A cysteine, flanked by a tyrosine, sits in a loop at the binding site of this GNAT family acetyltransferase from Bacillota. Much of the remaining site is charged, and a 63-residue minibinder meets it mainly through its second and third helices.

Target: MEDIMIRRFKVEDAKEGSALIKRTLYEVNSKDYEDRFLEDSSIQLSENDLIERAEKNNYYICEENEKIVGIGGIGSYCGKEDEAYIMSVFVLPEYIGKGIGRNIVETLEKDEYALRGNRIEVASSITAVGFYKEMGYRFKNNDSRLNEVEQNYRMEKFLK

Starting binder: SILDEARAARDENAGNPDIVRRFDELIDDLENSIEYLSGPMGERYIAYYEEKLRELLEEVRRQ

Structure prediction before any mutation:
């Protein structure tokens, strides 16, 4: 019997979480990104980086049978009290299409960072744009152009 | 700091919504990059947004 749950990230999750992110970058995001981009992304989401991010922000993991199958984080947008920023949302390649990404983002949208404000922003990979659209996100300021330096799309959702 | 300069210039141009918007977007992008990125990616983002802010500062100061 599969046992799926979402819980807060703990320091001991960092190694498995970083490995999950690296797998997904190279197995899924590789269709949209060059190797240099994938390498740089993996470096800035290493084990130690996840620990530091989770100390400053609210990170969550999704487990199935004690295996980490998804991760995501939320914090303030530029330190603003009424705006949130979703970061580091990844799902293991073999678990994509099972609603895990939706469950993670819905959990983040119920986090204190999201509920205290009016707007959530995310930097969506090229790969994830369709997913965030399905979650009710739209291009920030109706600007659908690829961000040149970031190679991503800024997307946002207003909670009211 | 360049953020301090940018904020001052933004405030000096408060009557021009387009200039204010351009400063606010670049300031936010730079702050977001400093807060959430590291390594080569972070260095590249920060350098890019600092350069764009300097270009905007030069643009408004020529006028």
């Amino acid at each position: 019997m599969e046992d799926i749950m979402i819980r807060r990230f703990k320091v001991e999750d960092a190694k498995e979480g970083s490995a999950l992110i690296k797998r997904t970058l190279y197995e899924v995001n590789s269709k949209d990104y060059e190797d240099r981009f994938l390498e740089d992304s993996s470096i800035q989401l290493s084990e130690n980086d996840l620990i530091e991010r989770a100390e400053k922000n609210n990170y969550y993991i999704c487990e199935e049978n004690e295996k980490i199958v998804g991760i995501g984080g939320i914090g303030s947008y530029c330190g603003k009290e009424d705006e949130a920023y979703i970061m580091s949302v990844f799902v293991l390649p073999e678990y994509i299409g099972k609603g895990i990404g939706r469950n993670i983002v819905e959990t983040l949208e119920k986090d204190e960072y999201a509920l205290r404000g009016n707007r959530i922003e995310v930097a969506s990979s090229i790969t994830a744009v369709g997913f965030y659209k399905e979650m009710g996100y739209r291009f920030k300021n109706n600007d659908s152009r690829l961000n040149e330096v970031e190679q991503n799309y800024r997307m946002e959702k207003f909670l009211k | 700091s360049i953020l301090d300069e940018a904020r001052a210039a933004r405030d000096e141009n408060a009557g021009n919504p387009d200039i204010v918007r351009r400063f606010d977007e670049l300031i936010d992008d730079l702050e977001n990059s400093i807060e959430y990125l590291s390594g080569p990616m972070g260095e590249r983002y920060i350098a890019y947004y600092e350069e764009k802010l300097r270009e905007l500062l030069e643009e408004v100061r020529r006028q």

All structures here are models, so every effect on binding is predicted rather than measured. Each mutant is compared with the parent, the best design so far. Residues belong to the binder unless marked as the target's.

## Mutant 1: position 36

In helix 2, p.Tyr36Ile replaces a ring that rests against target Tyr85 and Met87 and hydrogen-bonds to the backbone of target Ser76. The mutant underperforms in silico. Isoleucine keeps the Tyr85 contact and a main-chain bond to target Arg53 but loses the other two partners, probably for lack of reach and a hydroxyl.

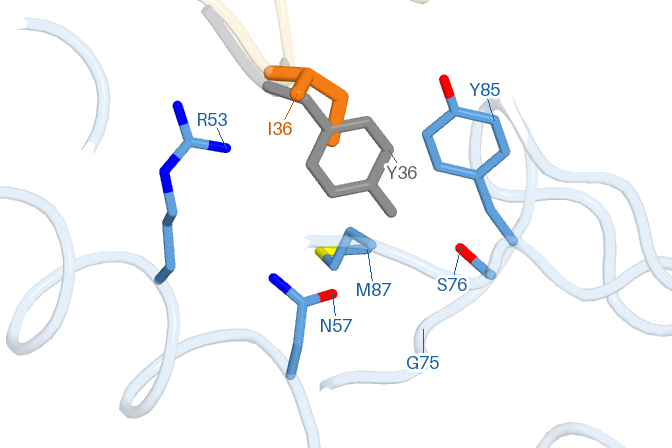
The p.Tyr36Ile edit, old side chain gray and new orange, with target residues including Ser76, Tyr85 and Met87 in blue. Only one of the repeated predictions is pictured each time, with dashes for its possible hydrogen bonds; a bond that most other predictions lack is treated as absent in the text.

## Mutant 2: position 28

Asp28, in helix 2, lies against target Tyr77 and Cys78 and forms a salt bridge with target Lys80. With p.Asp28Tyr, the design underperforms in silico. Tyrosine retains only the cysteine contact, the binder shifts, and Asn32 and Tyr36 lose hydrogen bonds. This loop seems to prefer an acid.

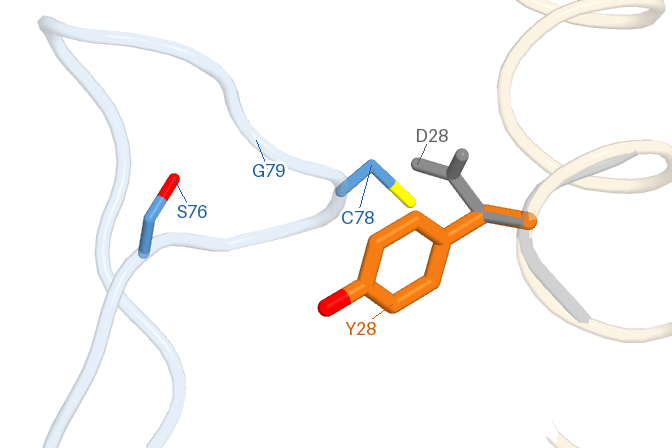
The p.Asp28Tyr edit near target Ser76, Cys78 and Gly79, with the old binder overlaid on the new pose.

## Mutant 3: position 25

The edit p.Glu25Thr changes a helix 2 residue that only grazes target Asn141. It underperforms in silico. Threonine makes the same faint contact, so the contacts offer no clear explanation.

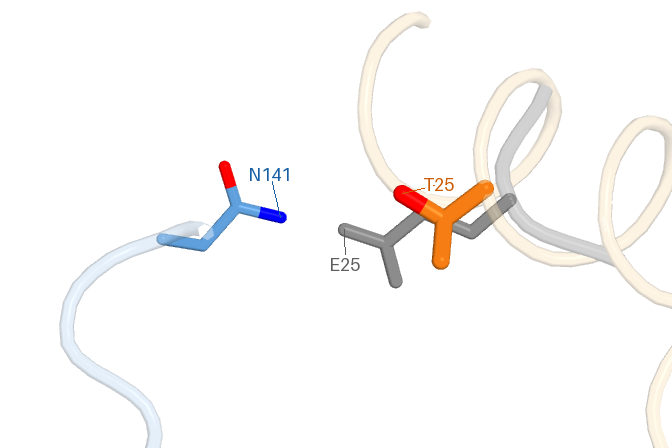
The p.Glu25Thr edit beside target Asn141.

## Mutant 4: position 40

Early in helix 3, Pro40 brushes target Asp40. The p.Pro40Ser mutant underperforms in silico. Serine touches that aspartate just as lightly, so proline may matter for its restraint on the backbone.

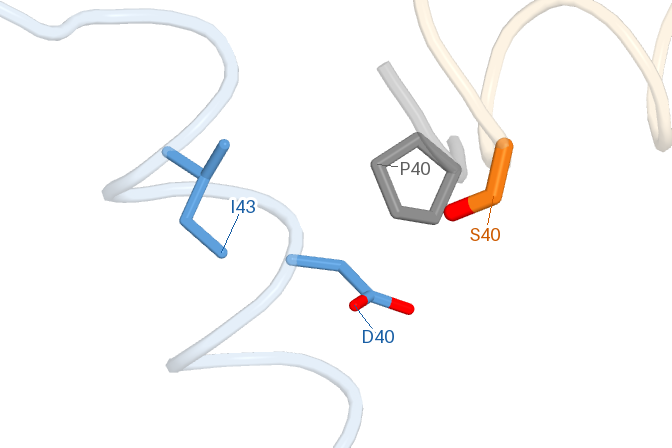
The p.Pro40Ser edit with target Asp40 and Ile43.

## Mutant 5: position 40

Next, p.Pro40Leu puts a larger hydrophobic side chain at the same glancing contact. This mutant underperforms badly in silico. Leucine finds no stable partner; losing proline's rigidity may contribute, but the contacts do not explain so large a drop.

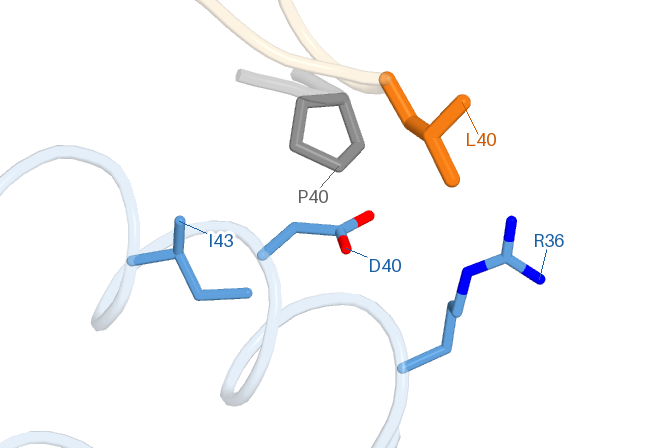
The p.Pro40Leu edit with target Arg36, Asp40 and Ile43.

## Mutant 6: positions 28 and 44

Here p.Asp28Thr replaces the partner of target Lys80, while p.Arg44Ala replaces the helix 3 partner of target Asp40. In silico, the pair underperforms by a wide margin. The binder can no longer be placed reliably. Removing both salt bridges is a plausible cause, though neither edit can be singled out.

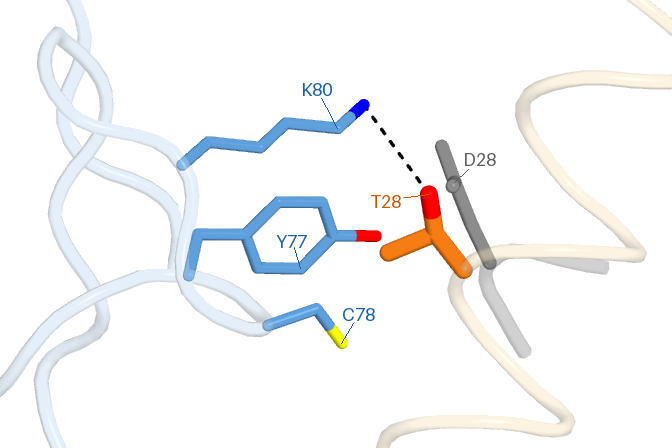
The p.Asp28Thr edit with target Tyr77, Cys78 and Lys80.

## Mutant 7: positions 32 and 44

Asn32, in helix 2, touches target Tyr85 and hydrogen-bonds to target Arg154; Arg44 pairs with target Asp40. Combining p.Asn32Arg and p.Arg44Tyr gives a mutant that underperforms in silico. Arg32 bridges to target Glu150 but sits near the positive target Arg154, while Tyr44 trades the salt bridge for contact with target Val149. Repulsion, the lost bridge or both could be responsible.

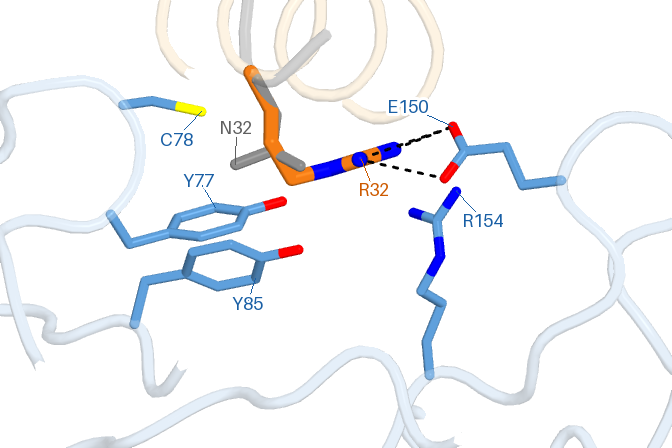
The p.Asn32Arg edit among target Tyr85, Glu150 and Arg154.

## Mutant 8: position 28

With p.Asp28Leu, a similarly shaped but uncharged residue replaces the acid facing target Tyr77, Cys78 and Lys80. It underperforms heavily in silico. Only the cysteine contact survives, and Asn32 and Tyr36 again lose hydrogen bonds. Shape apparently cannot substitute for charge here.

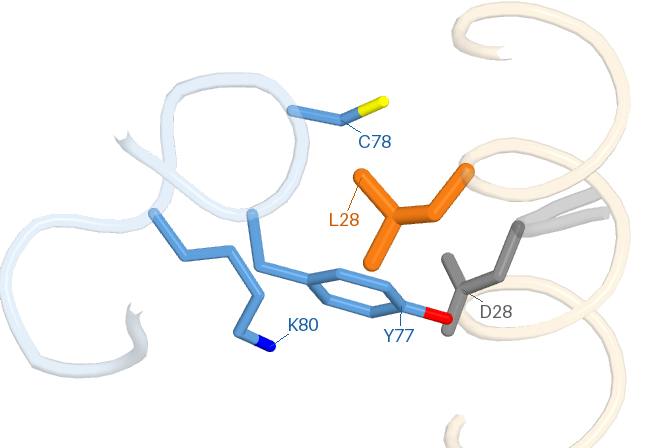
The p.Asp28Leu edit beside target Tyr77, Cys78 and Lys80.

## Mutant 9: position 32

The edit p.Asn32Leu replaces the amide that touches target Tyr85 and bonds to target Arg154. The mutant outperforms in silico and becomes the parent. Leucine nestles against target Tyr77, Cys78 and Tyr85, while Tyr36 gains a hydrogen bond to target Asn57. Covering this nonpolar patch probably outweighs the lost bond. Asp29 also pairs with target Arg154, but that bridge appears in several underperforming mutants too.

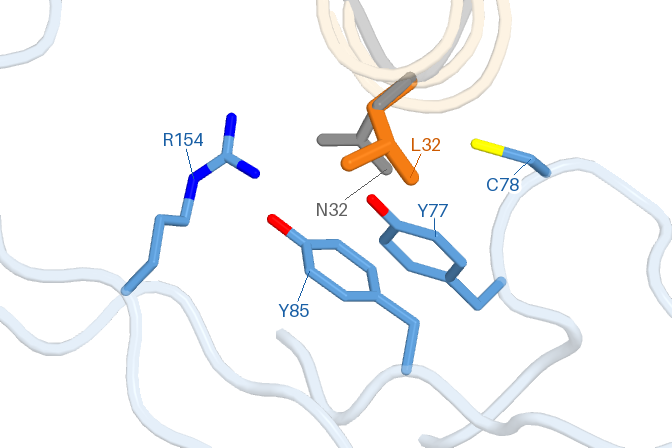
The p.Asn32Leu edit among target Tyr77, Cys78, Tyr85 and Arg154.

## Mutant 10: positions 25 and 38

In this parent, Glu25 skims target Asn141, and Ser38, in the loop between helices 2 and 3, scarcely reaches target Gln44 and Asp49. Together, p.Glu25Asp and p.Ser38Lys outperform the parent in silico, and both carry forward. Asp25 pairs with target Lys140 and hydrogen-bonds to target Asn141. Lys38 bridges to target Asp49 and Glu52, its backbone bonding to target Gln44. Each now complements the local charge, so either or both may supply the gain.

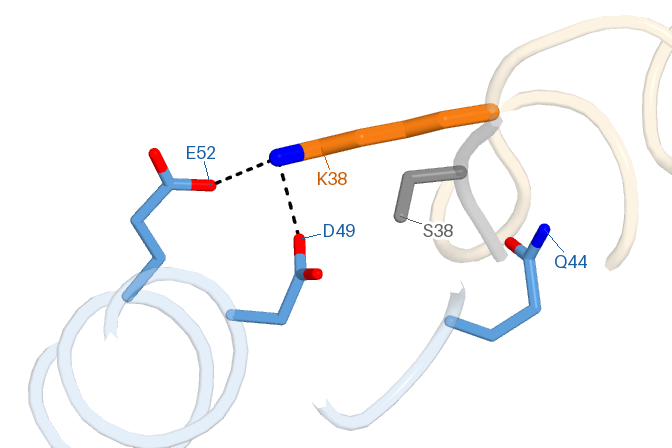
The p.Ser38Lys edit with target Gln44, Asp49 and Glu52.

## Mutant 11: position 29

Asp29, in helix 2, pairs with target Arg154 and lies near target Glu121 and Glu150. In silico, p.Asp29Tyr outperforms the parent, and the edit is kept. The ring leans on target Arg154 and hydrogen-bonds to target Lys140, while Glu35 gains a salt bridge to target Lys56. A neutral aromatic likely suits this mixed patch by engaging the bases without repelling the acids.

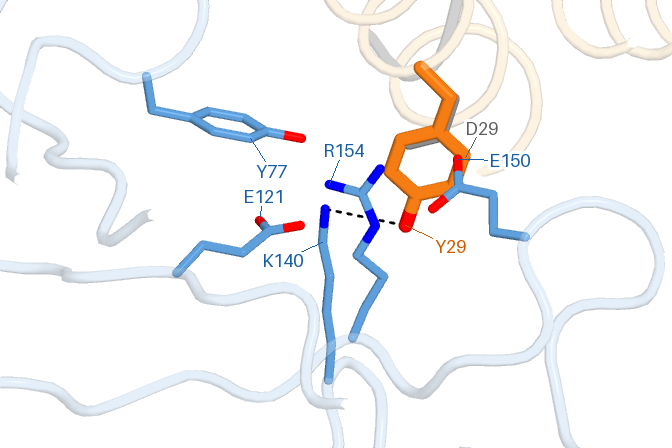
The p.Asp29Tyr edit among target Glu121, Lys140, Glu150 and Arg154.

## Mutant 12: position 48

In helix 3, p.Tyr48His shrinks a ring that contacts target Glu148 and Val149 and hydrogen-bonds to the former. The mutant roughly matches the parent in silico and is set aside. Histidine keeps only the valine contact, suggesting that the glutamate interaction adds little.

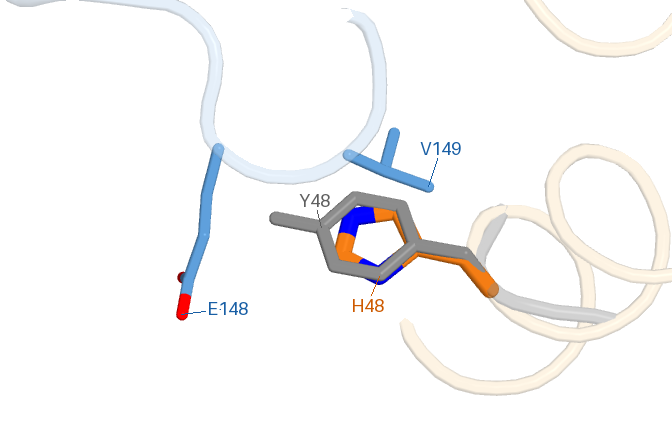
The p.Tyr48His edit beside target Glu148 and Val149.

## Mutant 13: positions 28 and 45

The edit p.Asp28Glu lengthens the acid facing target Lys80, and p.Tyr45Phe removes the hydroxyl from a helix 3 ring lying on target Val149 and Glu150. The result is about level in silico, so the parent stays. Glu28 keeps its loop contacts, adding a hydrogen bond to target Tyr77 and a bridge to target Lys140; Phe45 packs as before. Preserving the charge and the ring seems sufficient, although opposing effects could cancel.

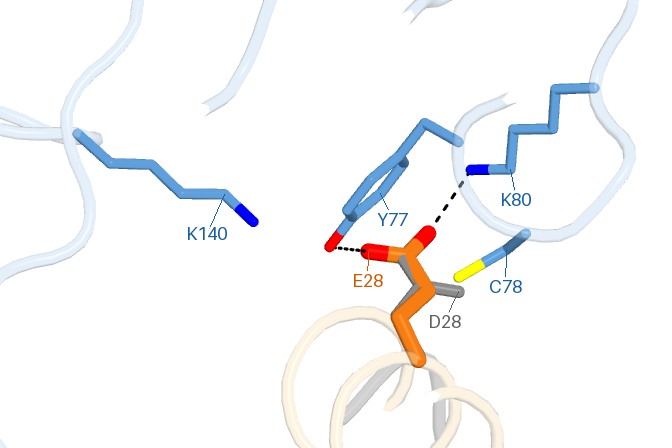
The p.Asp28Glu edit with target Tyr77, Cys78, Lys80 and Lys140.

## Mutant 14: position 32

Leu32 covers target Tyr77, Cys78 and Tyr85. Enlarged by p.Leu32Phe, it gives a mutant that underperforms in silico. Of the three, phenylalanine touches only Tyr85, and Tyr36 loses its backbone bond to target Arg53 and its contact with target Met87. The rigid ring may be too bulky for this patch.

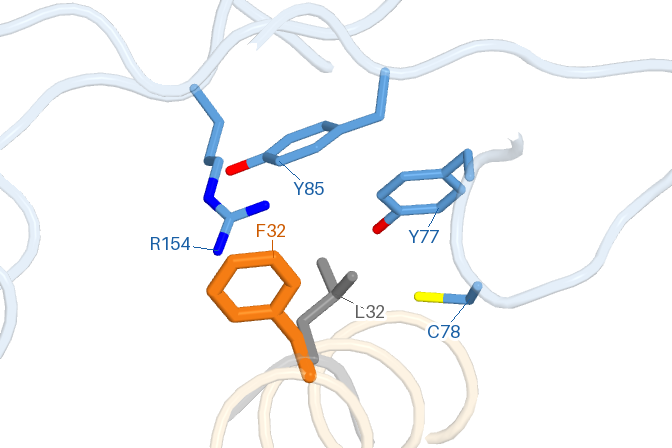
The p.Leu32Phe edit among target Tyr77, Cys78 and Tyr85.

## Mutant 15: positions 38 and 49

Here p.Lys38Leu replaces the partner of target Asp49 and Glu52. Alongside it, p.Tyr49Ile replaces a helix 3 ring that touches target Val149 and hydrogen-bonds to target Asn147 and Glu150. The mutant underperforms sharply in silico. No dependable binding arrangement emerges, perhaps because polar anchors vanish in two regions at once.

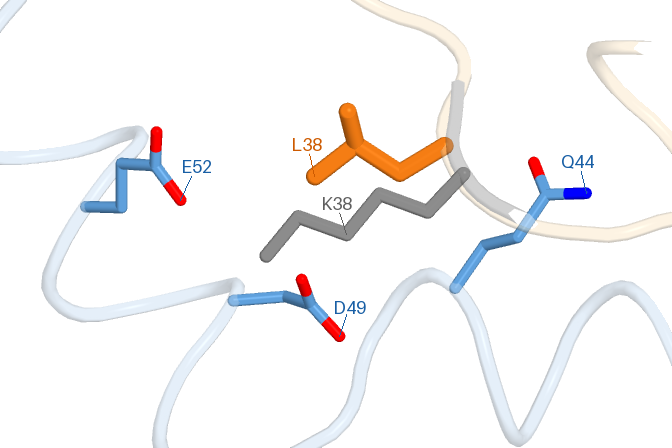
The p.Lys38Leu edit with target Gln44, Asp49 and Glu52.

## Mutant 16: positions 38 and 44

The edits p.Lys38Tyr and p.Arg44Phe substitute rings for the lysine paired with target Asp49 and Glu52 and the arginine paired with target Asp40. In silico, the combination underperforms. Tyr38 hydrogen-bonds to target Asp49 and the backbone of target Ile43, while Phe44 rests on target Val149. These contacts apparently fail to repay the lost salt bridges, though each edit's share is unknown.

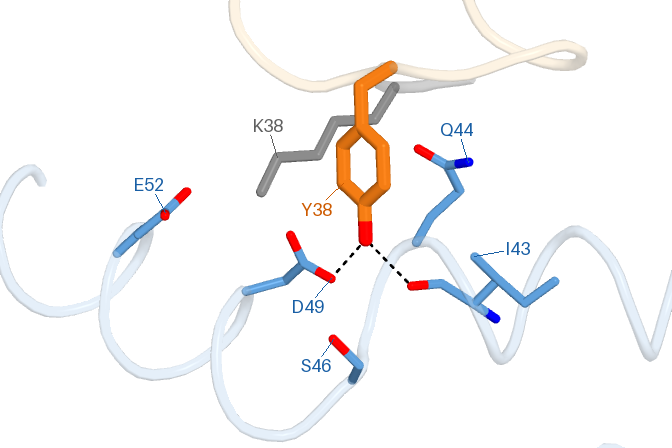
The p.Lys38Tyr edit with target Ile43, Gln44, Asp49 and Glu52.

## What the predictions favor

The best design is mutant 11, carrying p.Glu25Asp, p.Asp29Tyr, p.Asn32Leu and p.Ser38Lys. It far outperforms the starting binder in silico, and its interface is predicted with confidence.

Final binder: SILDEARAARDENAGNPDIVRRFDDLIDYLELSIEYLKGPMGERYIAYYEEKLRELLEEVRRQ

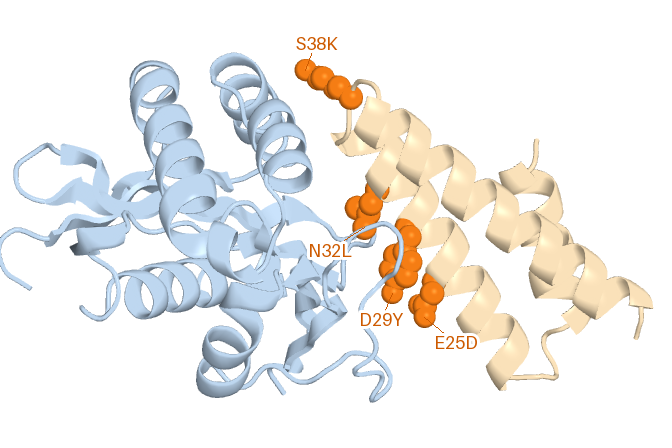
The final complex, target pale blue and binder pale orange, with side chains that differ from the start as orange spheres.

On helix 2, the predictions favor an acid at 28 for target Lys80, tyrosine at 29 against target Arg154, leucine at 32 on target Tyr77, Cys78 and Tyr85, and tyrosine at 36 reaching target Met87 and Asn57.

Paired edits give less direct support for aspartate at 25 near target Lys140, lysine at 38 for target Asp49 and Glu52, and arginine at 44 for target Asp40. The same caution applies to an aromatic at 45 and tyrosine at 49, both against target Val149 and Glu150. Position 48 tolerates histidine.

The models disfavor uncharged residues at 28, phenylalanine at 32, isoleucine at 36, threonine at 25, and serine or leucine in place of Pro40. Overall, they favor a snug nonpolar center surrounded by charges that complement the target's.